# A nanobody against the helices and loops of a DUF4287 protein

A leucine on one helix of the target, a DUF4287 domain-containing protein, lies ringed by the starting nanobody's hydrophobic side chains. The sequence shown may be just one domain of that protein.

Target: MGLSPKEMETAIINNLPAKTGKSINEWFNVLLKENLASNKEMKACLKEKHQVGHFQAQTIVKMYLEQ

Starting nanobody: QVQLQESGGGLVQAGGSLRLSCVASGRGASRLNMVWFRQAPGKERKFVAAILGTLPFYAESVKGRFTISRDNAKNTVHLQMNSLKPEDTAVYYCHSFKGTLENHYWGKGTQVTVSS

The two are predicted to dock like this:
Amino acid sequence: MGLSPKEMETAIINNLPAKTGKSINEWFNVLLKENLASNKEMKACLKEKHQVGHFQAQTIVKMYLEQ
Amino acid sequence: QVQLQESGGGLVQAGGSLRLSCVASGRGASRLNMVWFRQAPGKERKFVAAILGTLPFYAESVKGRFTISRDNAKNTVHLQMNSLKPEDTAVYYCHSFKGTLENHYWGKGTQVTVSS
């Protein structure tokens, strides 16, 4: 049985410390400090400035905006 | 559309306290993510504290001194500021968003001045 989309999202979130060095809440703090105007800018910042992978960046920004 | 109104700023001596409020009104005002920023003269706006959903976040410079809280019944967020320092002097702005950055709003700001 494969993971649902939500279960995959949860797995990405739980693995953020191992994959990126920060928990999702720590990444929210980064985004709050940067105060960026768009989804694309937030993803680019995470990927380019902080070396975060594509799927991790996508998930972080999605969860940040959906809070 | 949403309008944000800050209150509670003023002049206070170092070591004192102030309680800021940000009231959200208008269509879509309920349960917004709320962020406090501050801006000293000639400086960039800097993050102070936020409440995202139920989770509070703080800039390192204010941890342990400031507390953010939300009253959803009144669409109000409070920032309790204790042990104030002259470095906390700034205009404090509330900022909010929900779902997308197209739905984000800024208040006009409230002045906080901390004298030594």

Numbering is sequential along each chain, not by an antibody scheme. That leucine is the target's L32, met by binder V35, F47, A50, L52 and F57. The binder's CDR3 loop reaches target A37, S38, M42, Y64 and L65.

All structures and effects here are computed, not measured, with each effect coming from a comparison of predicted interfaces. Every substitution is in the binder, and each trial is built on and compared with the running best.

## The helix face and its surroundings

Trial 1. What does L52→M + F57→T + K98→V + G99→L do? In CDR2, L52 touches target F28, L32, Y64 and Q67, and F57 touches N25, F28 and L32. In CDR3, K98 grazes target L65, while G99 forms a backbone-to-backbone hydrogen bond with it.

Result: Predicted affinity falls sharply, and the model cannot place the binder reliably. Threonine may cover too little of the helix, but the substitutions cannot be judged separately.

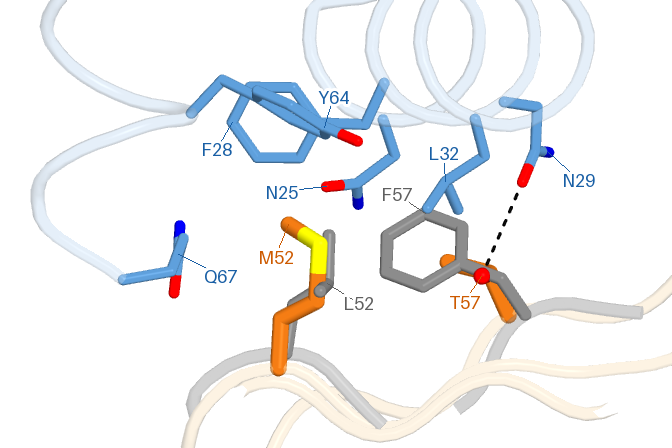
L52→M and F57→T near target F28, L32 and Y64, with old side chains gray, new ones orange and target residues blue. Here and below, any dashes link polar atoms that lie close in one sampled model; the text counts only contacts that most of the models share.

Trial 2. How about N33→Q + G53→Y + L55→I + L101→N? CDR1's N33 rests against target Q67, G53 brushes Q67, and L55 brushes N25 and Q67. L101 nestles among target A37, S38, M42 and L65.

Result: Predicted binding is much weaker, with no dependable complex. One possible cost is a polar amide beside the greasy M42 and L65.

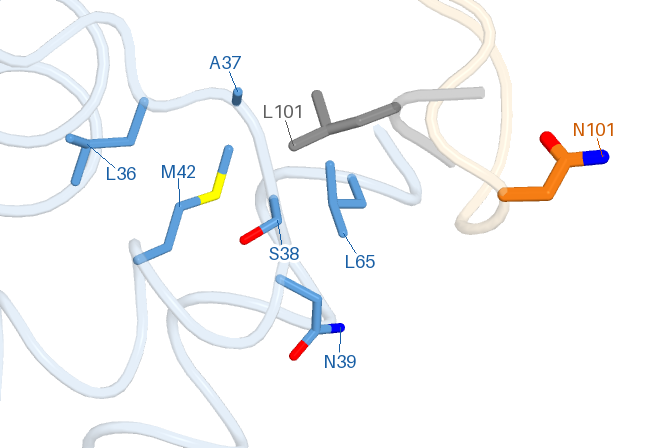
L101→N overlaid on the earlier pose, near target A37, M42 and L65.

Trial 3. What happens with A50→R + F57→R? Both original residues contact target L32, and F57 also meets N25 and F28.

Result: The variant is far inferior by the score, its placement uncertain. Long, charged arginines probably suit this hydrophobic patch poorly.

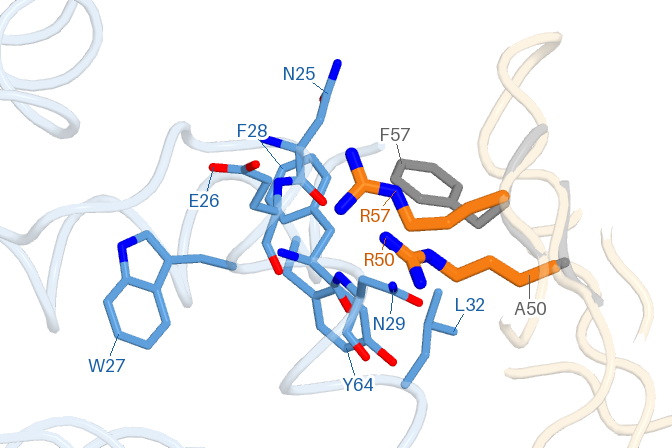
A50→R and F57→R overlaid on the earlier pose, near target F28 and L32.

Trial 4. Does L52→Y + L101→I change the fit? L52 lies against target F28, L32, Y64 and Q67, and L101 against A37, S38, M42 and L65.

Result: Predicted affinity decreases steeply, and no trustworthy arrangement emerges. Tyrosine is bulkier and isoleucine branches nearer the backbone, so shape may matter at either position.

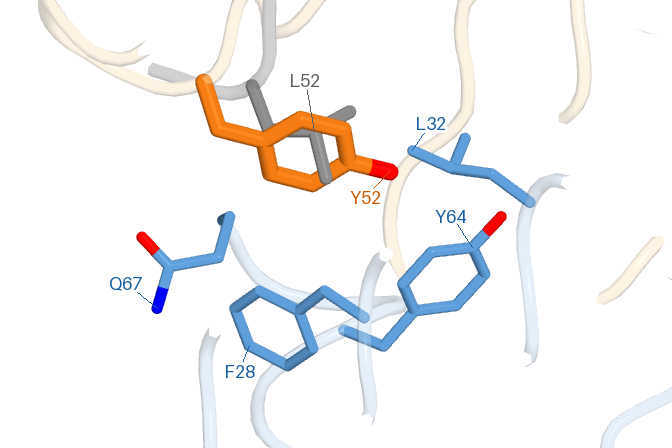
L52→Y beside target F28, L32, Y64 and Q67.

## Around the target's Y64, L65 and Q67

Trial 5. What follows from H95→I + F97→V in CDR3? H95 has no consistent target contact, while F97 leans on target Y64 and L65.

Result: Predicted binding is far weaker, and the docking is unresolved. Valine may be too short to replace the ring.

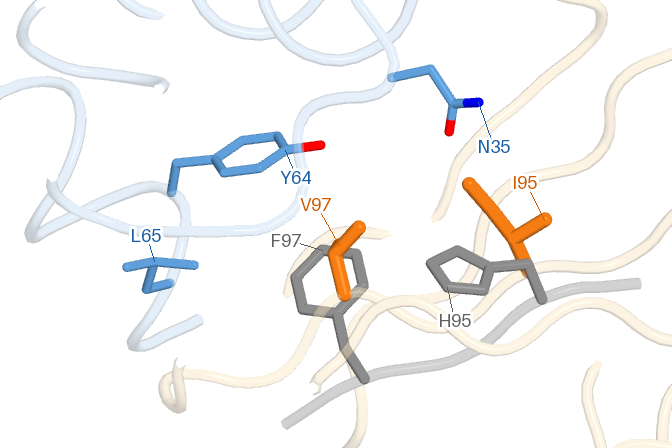
H95→I and F97→V, with target N35, Y64 and L65.

Trial 6. How does N33→S + F57→L fare? N33 meets target Q67, and F57 spans N25, F28 and L32.

Result: Predicted affinity decreases. S33 only skims Q67. L57 keeps F28 and L32 but loses N25, while binder L55 settles against N25 and F28. Leucine seems to preserve part of the ring's role, though either substitution could cause the decline.

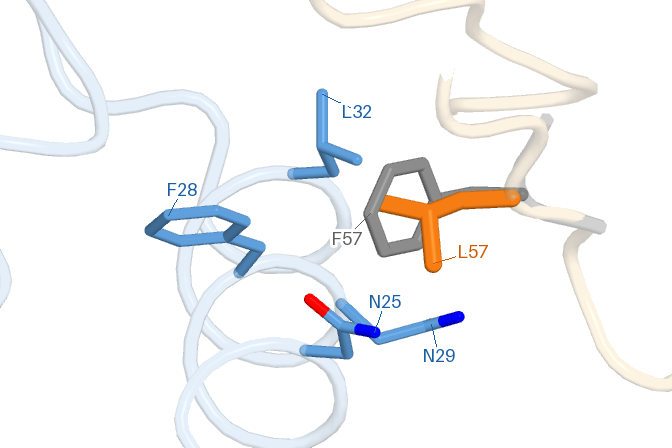
F57→L beside target N25, F28, N29 and L32.

Trial 7. And A50→I + G99→V? A50 touches target L32, and G99 holds the backbone hydrogen bond to L65.

Result: Predicted affinity falls a long way, leaving no credible binding mode. Isoleucine could crowd L32, or valine could restrict a loop shape that glycine allows.

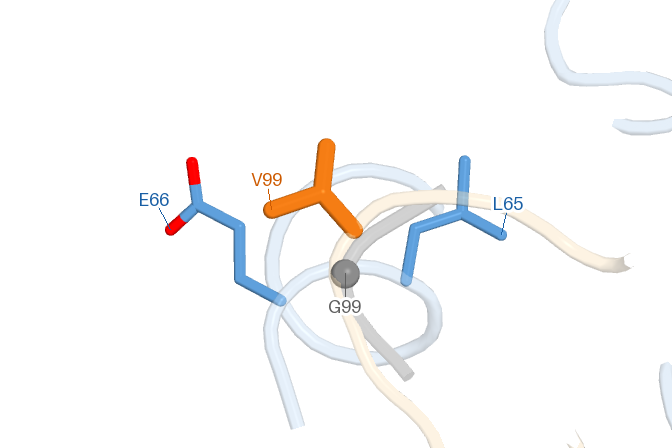
G99→V near target L65 and E66.

Trial 8. What comes of N33→P + P56→E + F97→Y + T100→S? N33 contacts target Q67, and F97 contacts Y64 and L65. Neither P56 nor T100 consistently reaches the target.

Result: Predicted affinity rises, and this becomes the running best. Y97 keeps the ring contacts and adds a hydrogen bond to Y64's backbone. S100 and the backbone of L101 both hydrogen-bond to target N39. L55 gains contact with target F28, and F57 with N29. P33 only grazes Q67, E56 makes no lasting contact, and G99 loses its bond to L65. The new polar contacts plausibly outweigh that loss, but no substitution earns the credit alone.

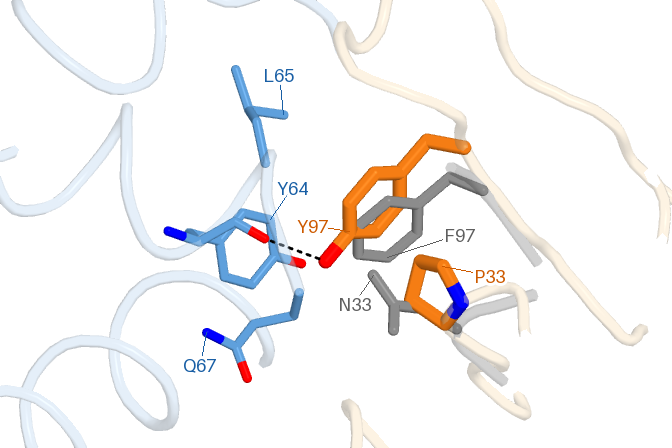
F97→Y and N33→P, with target Y64, L65 and Q67.

Trial 9. Where does L52→Y + F57→K + Y97→W + G99→R lead? L52 now touches target F28, Y64 and Q67, and F57 covers N25, F28, N29 and L32. Y97 bonds to Y64's backbone, and G99 skims L65.

Result: The design is greatly inferior by the score and has no convincing placement. Added bulk, new charges or the loss of Y97's hydroxyl could each contribute.

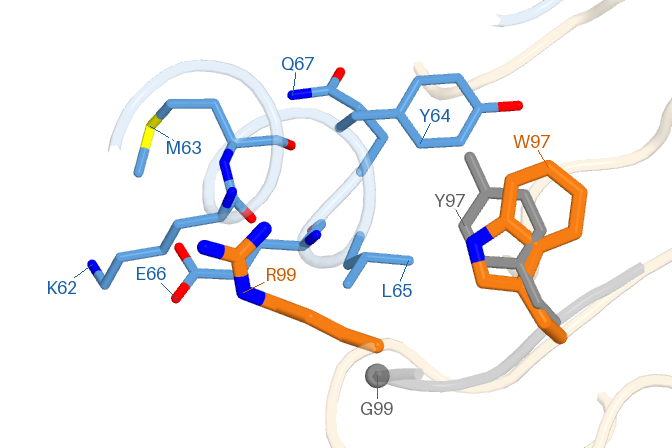
Y97→W and G99→R overlaid on the earlier pose, near target Y64, L65 and E66.

## The L32 patch and the A37 loop

Trial 10. What is the effect of A50→K + L101→I? A50 adjoins target L32. L101 contacts A37, S38, M42 and L65, with its backbone bonded to N39.

Result: Predicted binding is much weaker, and the orientation is uncertain. Lysine may bury a charge against L32, and isoleucine may fit differently from leucine.

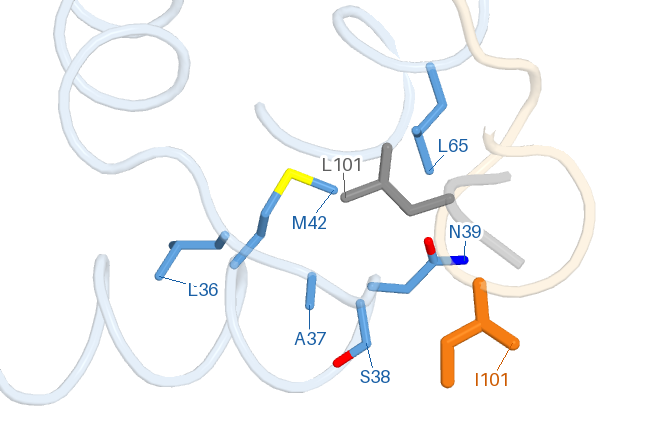
L101→I overlaid on the earlier pose, near target N39, M42 and L65.

Trial 11. What if both side chains shrink, with A50→G + L55→V? A50 touches target L32, and L55 touches N25 and F28.

Result: Predicted affinity decreases greatly, without a reliable complex. Trimming probably leaves gaps against the helix, although glycine might also loosen the binder's fold.

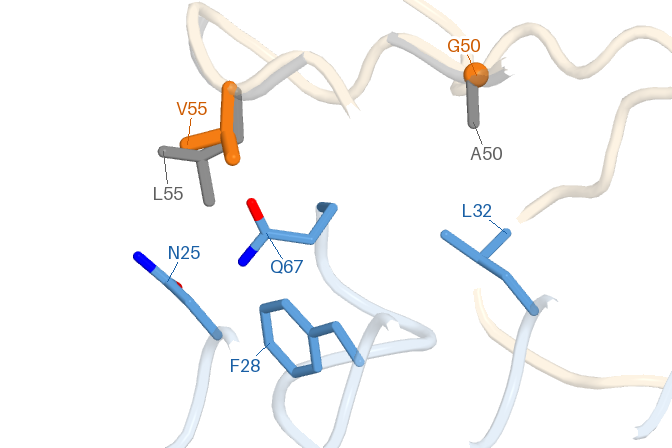
A50→G and L55→V overlaid on the earlier pose, near target N25, F28 and L32.

Trial 12. Does M34→T + H104→Q matter? Neither M34 in CDR1 nor H104 in CDR3 has a persistent target contact.

Result: Predicted affinity increases, and both substitutions join the running best. Q104 hydrogen-bonds to the backbone of target A37, and P33 now rests against Q67. Glutamine's flexible amide suits an exposed loop backbone, which may explain the gain. T34 makes no regular contact but could act indirectly.

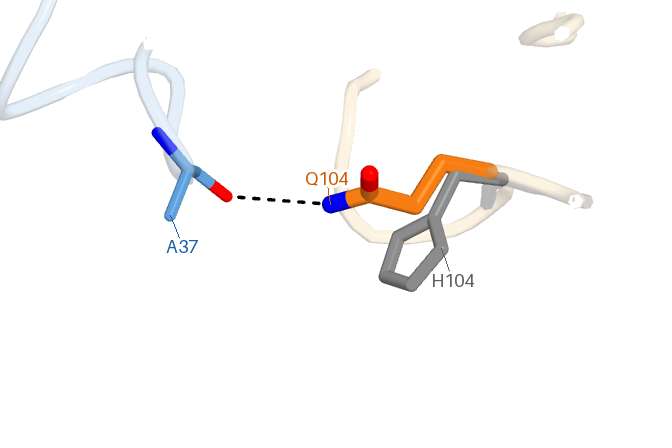
H104→Q beside target A37.

## CDR3's polar contacts and CDR2's ring

Trial 13. What happens on restoring the starting residues with T34→M + Y97→F? T34 has no stable target contact. Y97 lies against target Y64 and L65 and bonds to Y64's backbone.

Result: Predicted affinity falls markedly. F97 keeps the ring contacts but lacks the hydrogen bond, and M34 stays clear of the target. Both bonds to target N39 disappear, as does L55's contact with F28. The hydroxyl may help position CDR3, though position 34 could share responsibility.

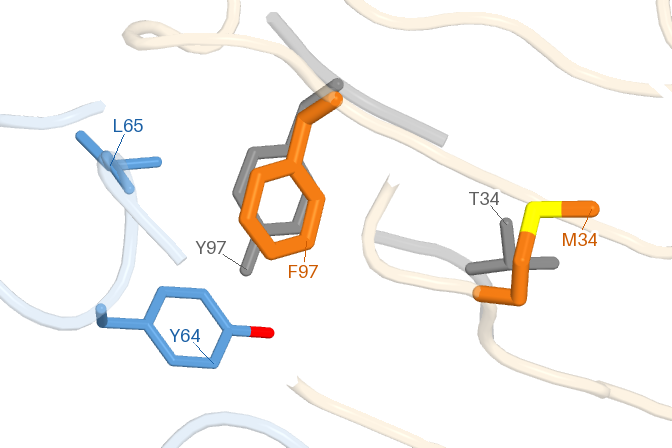
T34→M and Y97→F, with target Y64 and L65.

Trial 14. How does F57→V + Y97→F compare? F57 covers target N25, F28, N29 and L32, while Y97 bonds to Y64.

Result: It is far inferior by the score, and the model finds no firm placement. Less helix coverage and a missing hydroxyl are both plausible causes.

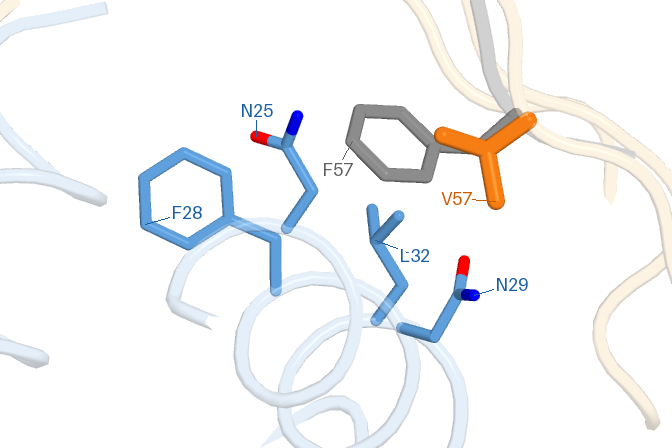
F57→V near target N25, F28, N29 and L32.

Trial 15. What about V35→I + L52→E + F57→D + Y97→P? V35 touches target L32, L52 and F57 share F28, and Y97 meets Y64 and L65.

Result: Predicted binding is far weaker, with the geometry left in doubt. Acidic groups are costly to bury against F28, and proline may distort CDR3.

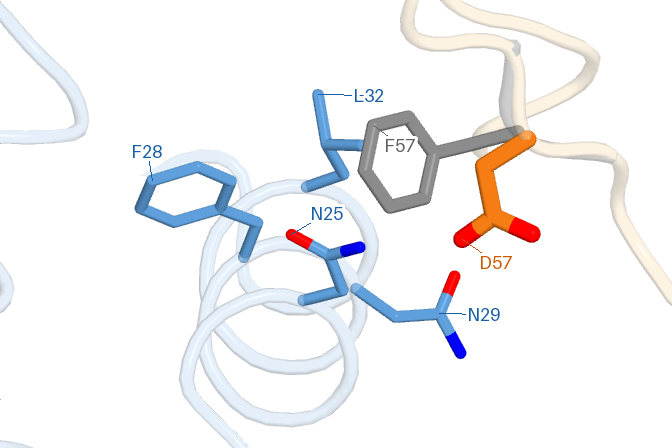
F57→D overlaid on the earlier pose, near target N25, F28 and L32.

Trial 16. What does P33→A + V35→M + S100→E + L101→S bring? P33 contacts target Q67, and V35 contacts L32. S100 and L101 bond to N39, with L101 also touching A37, S38, M42 and L65.

Result: Predicted affinity decreases sharply, and no dependable fit appears. Among other possibilities, serine may underfill the space leucine occupied.

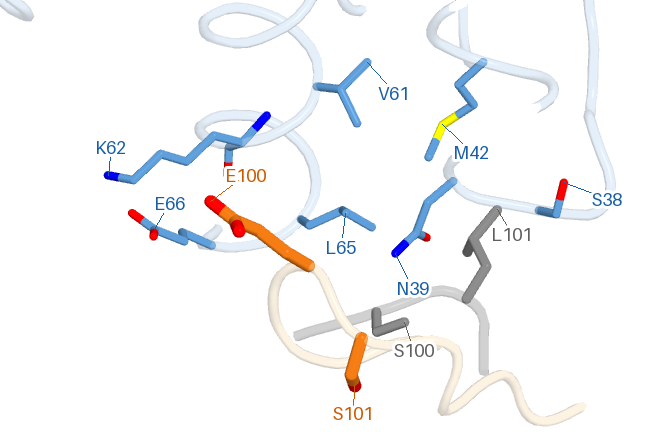
S100→E and L101→S overlaid on the earlier pose, near target N39, M42 and L65.

Trial 17. How do the glutamines of F57→Q + S100→Q fare? F57 lies along target N25, F28, N29 and L32, and S100 bonds to N39.

Result: The pair is much inferior by the score, with no reliable docking. Glutamine lacks the ring's hydrophobic face and may be too long to copy serine's bond.

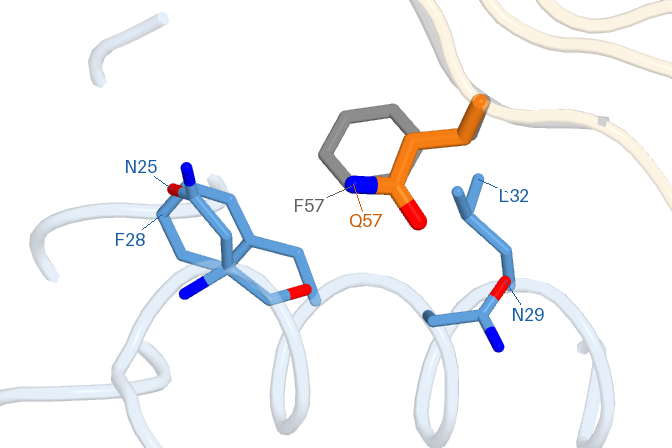
F57→Q overlaid on the earlier pose, near target F28, N29 and L32.

Trial 18. What follows L55→T + Y97→F + S100→I + L101→H? L55 touches target F28, Y97 bonds to Y64, and S100 and L101 bond to N39.

Result: Predicted affinity falls steeply, and the binder's position is uncertain. Losing the hydroxyls at 97 and 100 probably hurts, as may making both leucine positions more polar.

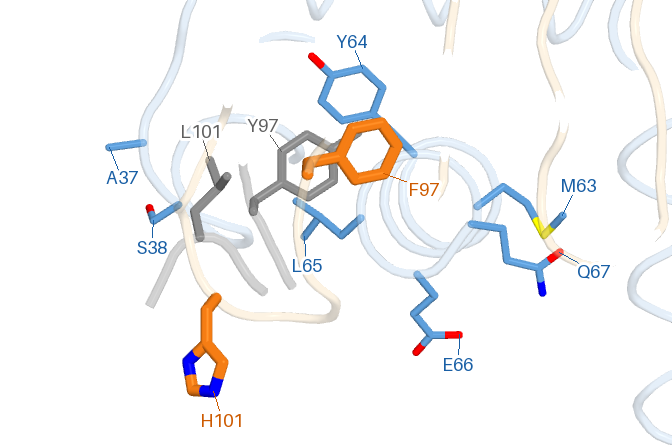
Y97→F and L101→H, with target A37, S38, Y64 and L65.

## What this target wants

The overall best comes from trial 12 and carries N33→P + M34→T + P56→E + F97→Y + T100→S + H104→Q. It is far superior to the start by the score, and its interface is predicted with confidence.

Final nanobody: QVQLQESGGGLVQAGGSLRLSCVASGRGASRLPTVWFRQAPGKERKFVAAILGTLEFYAESVKGRFTISRDNAKNTVHLQMNSLKPEDTAVYYCHSYKGSLENQYWGKGTQVTVSS

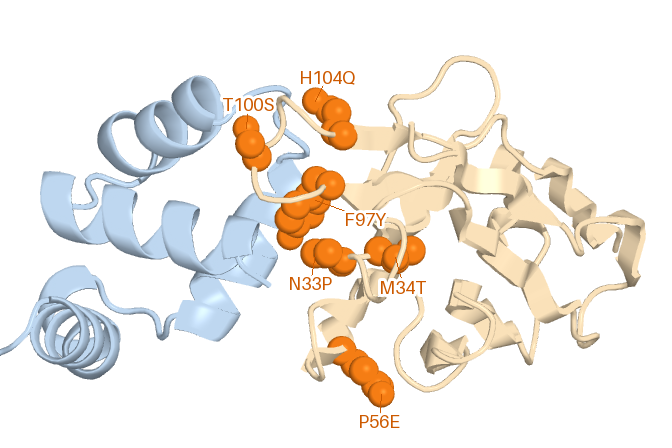
The final complex, with the target pale blue, the binder pale orange and the changed side chains as orange spheres.

Substitutions always came in groups, so preferences at single positions are inferences. Against the target's F28 and L32, the predictions favor a hydrophobic surface: a phenyl ring at binder position 57, leucines at 52 and 55, and compact V35 and A50. Framework F47 adds contacts with target L32 and K33, and F37 with N35, though neither was varied.

In CDR3, they favor leucine at 101 against target M42 and L65, alongside well-placed hydrogen bonds: Y97 to Y64's backbone, S100 and the L101 backbone to N39, and Q104 to A37's backbone. They argue against charges facing F28 and L32, smaller side chains at 57, replacing G99 or L101, and giving up the hydroxyl at 97.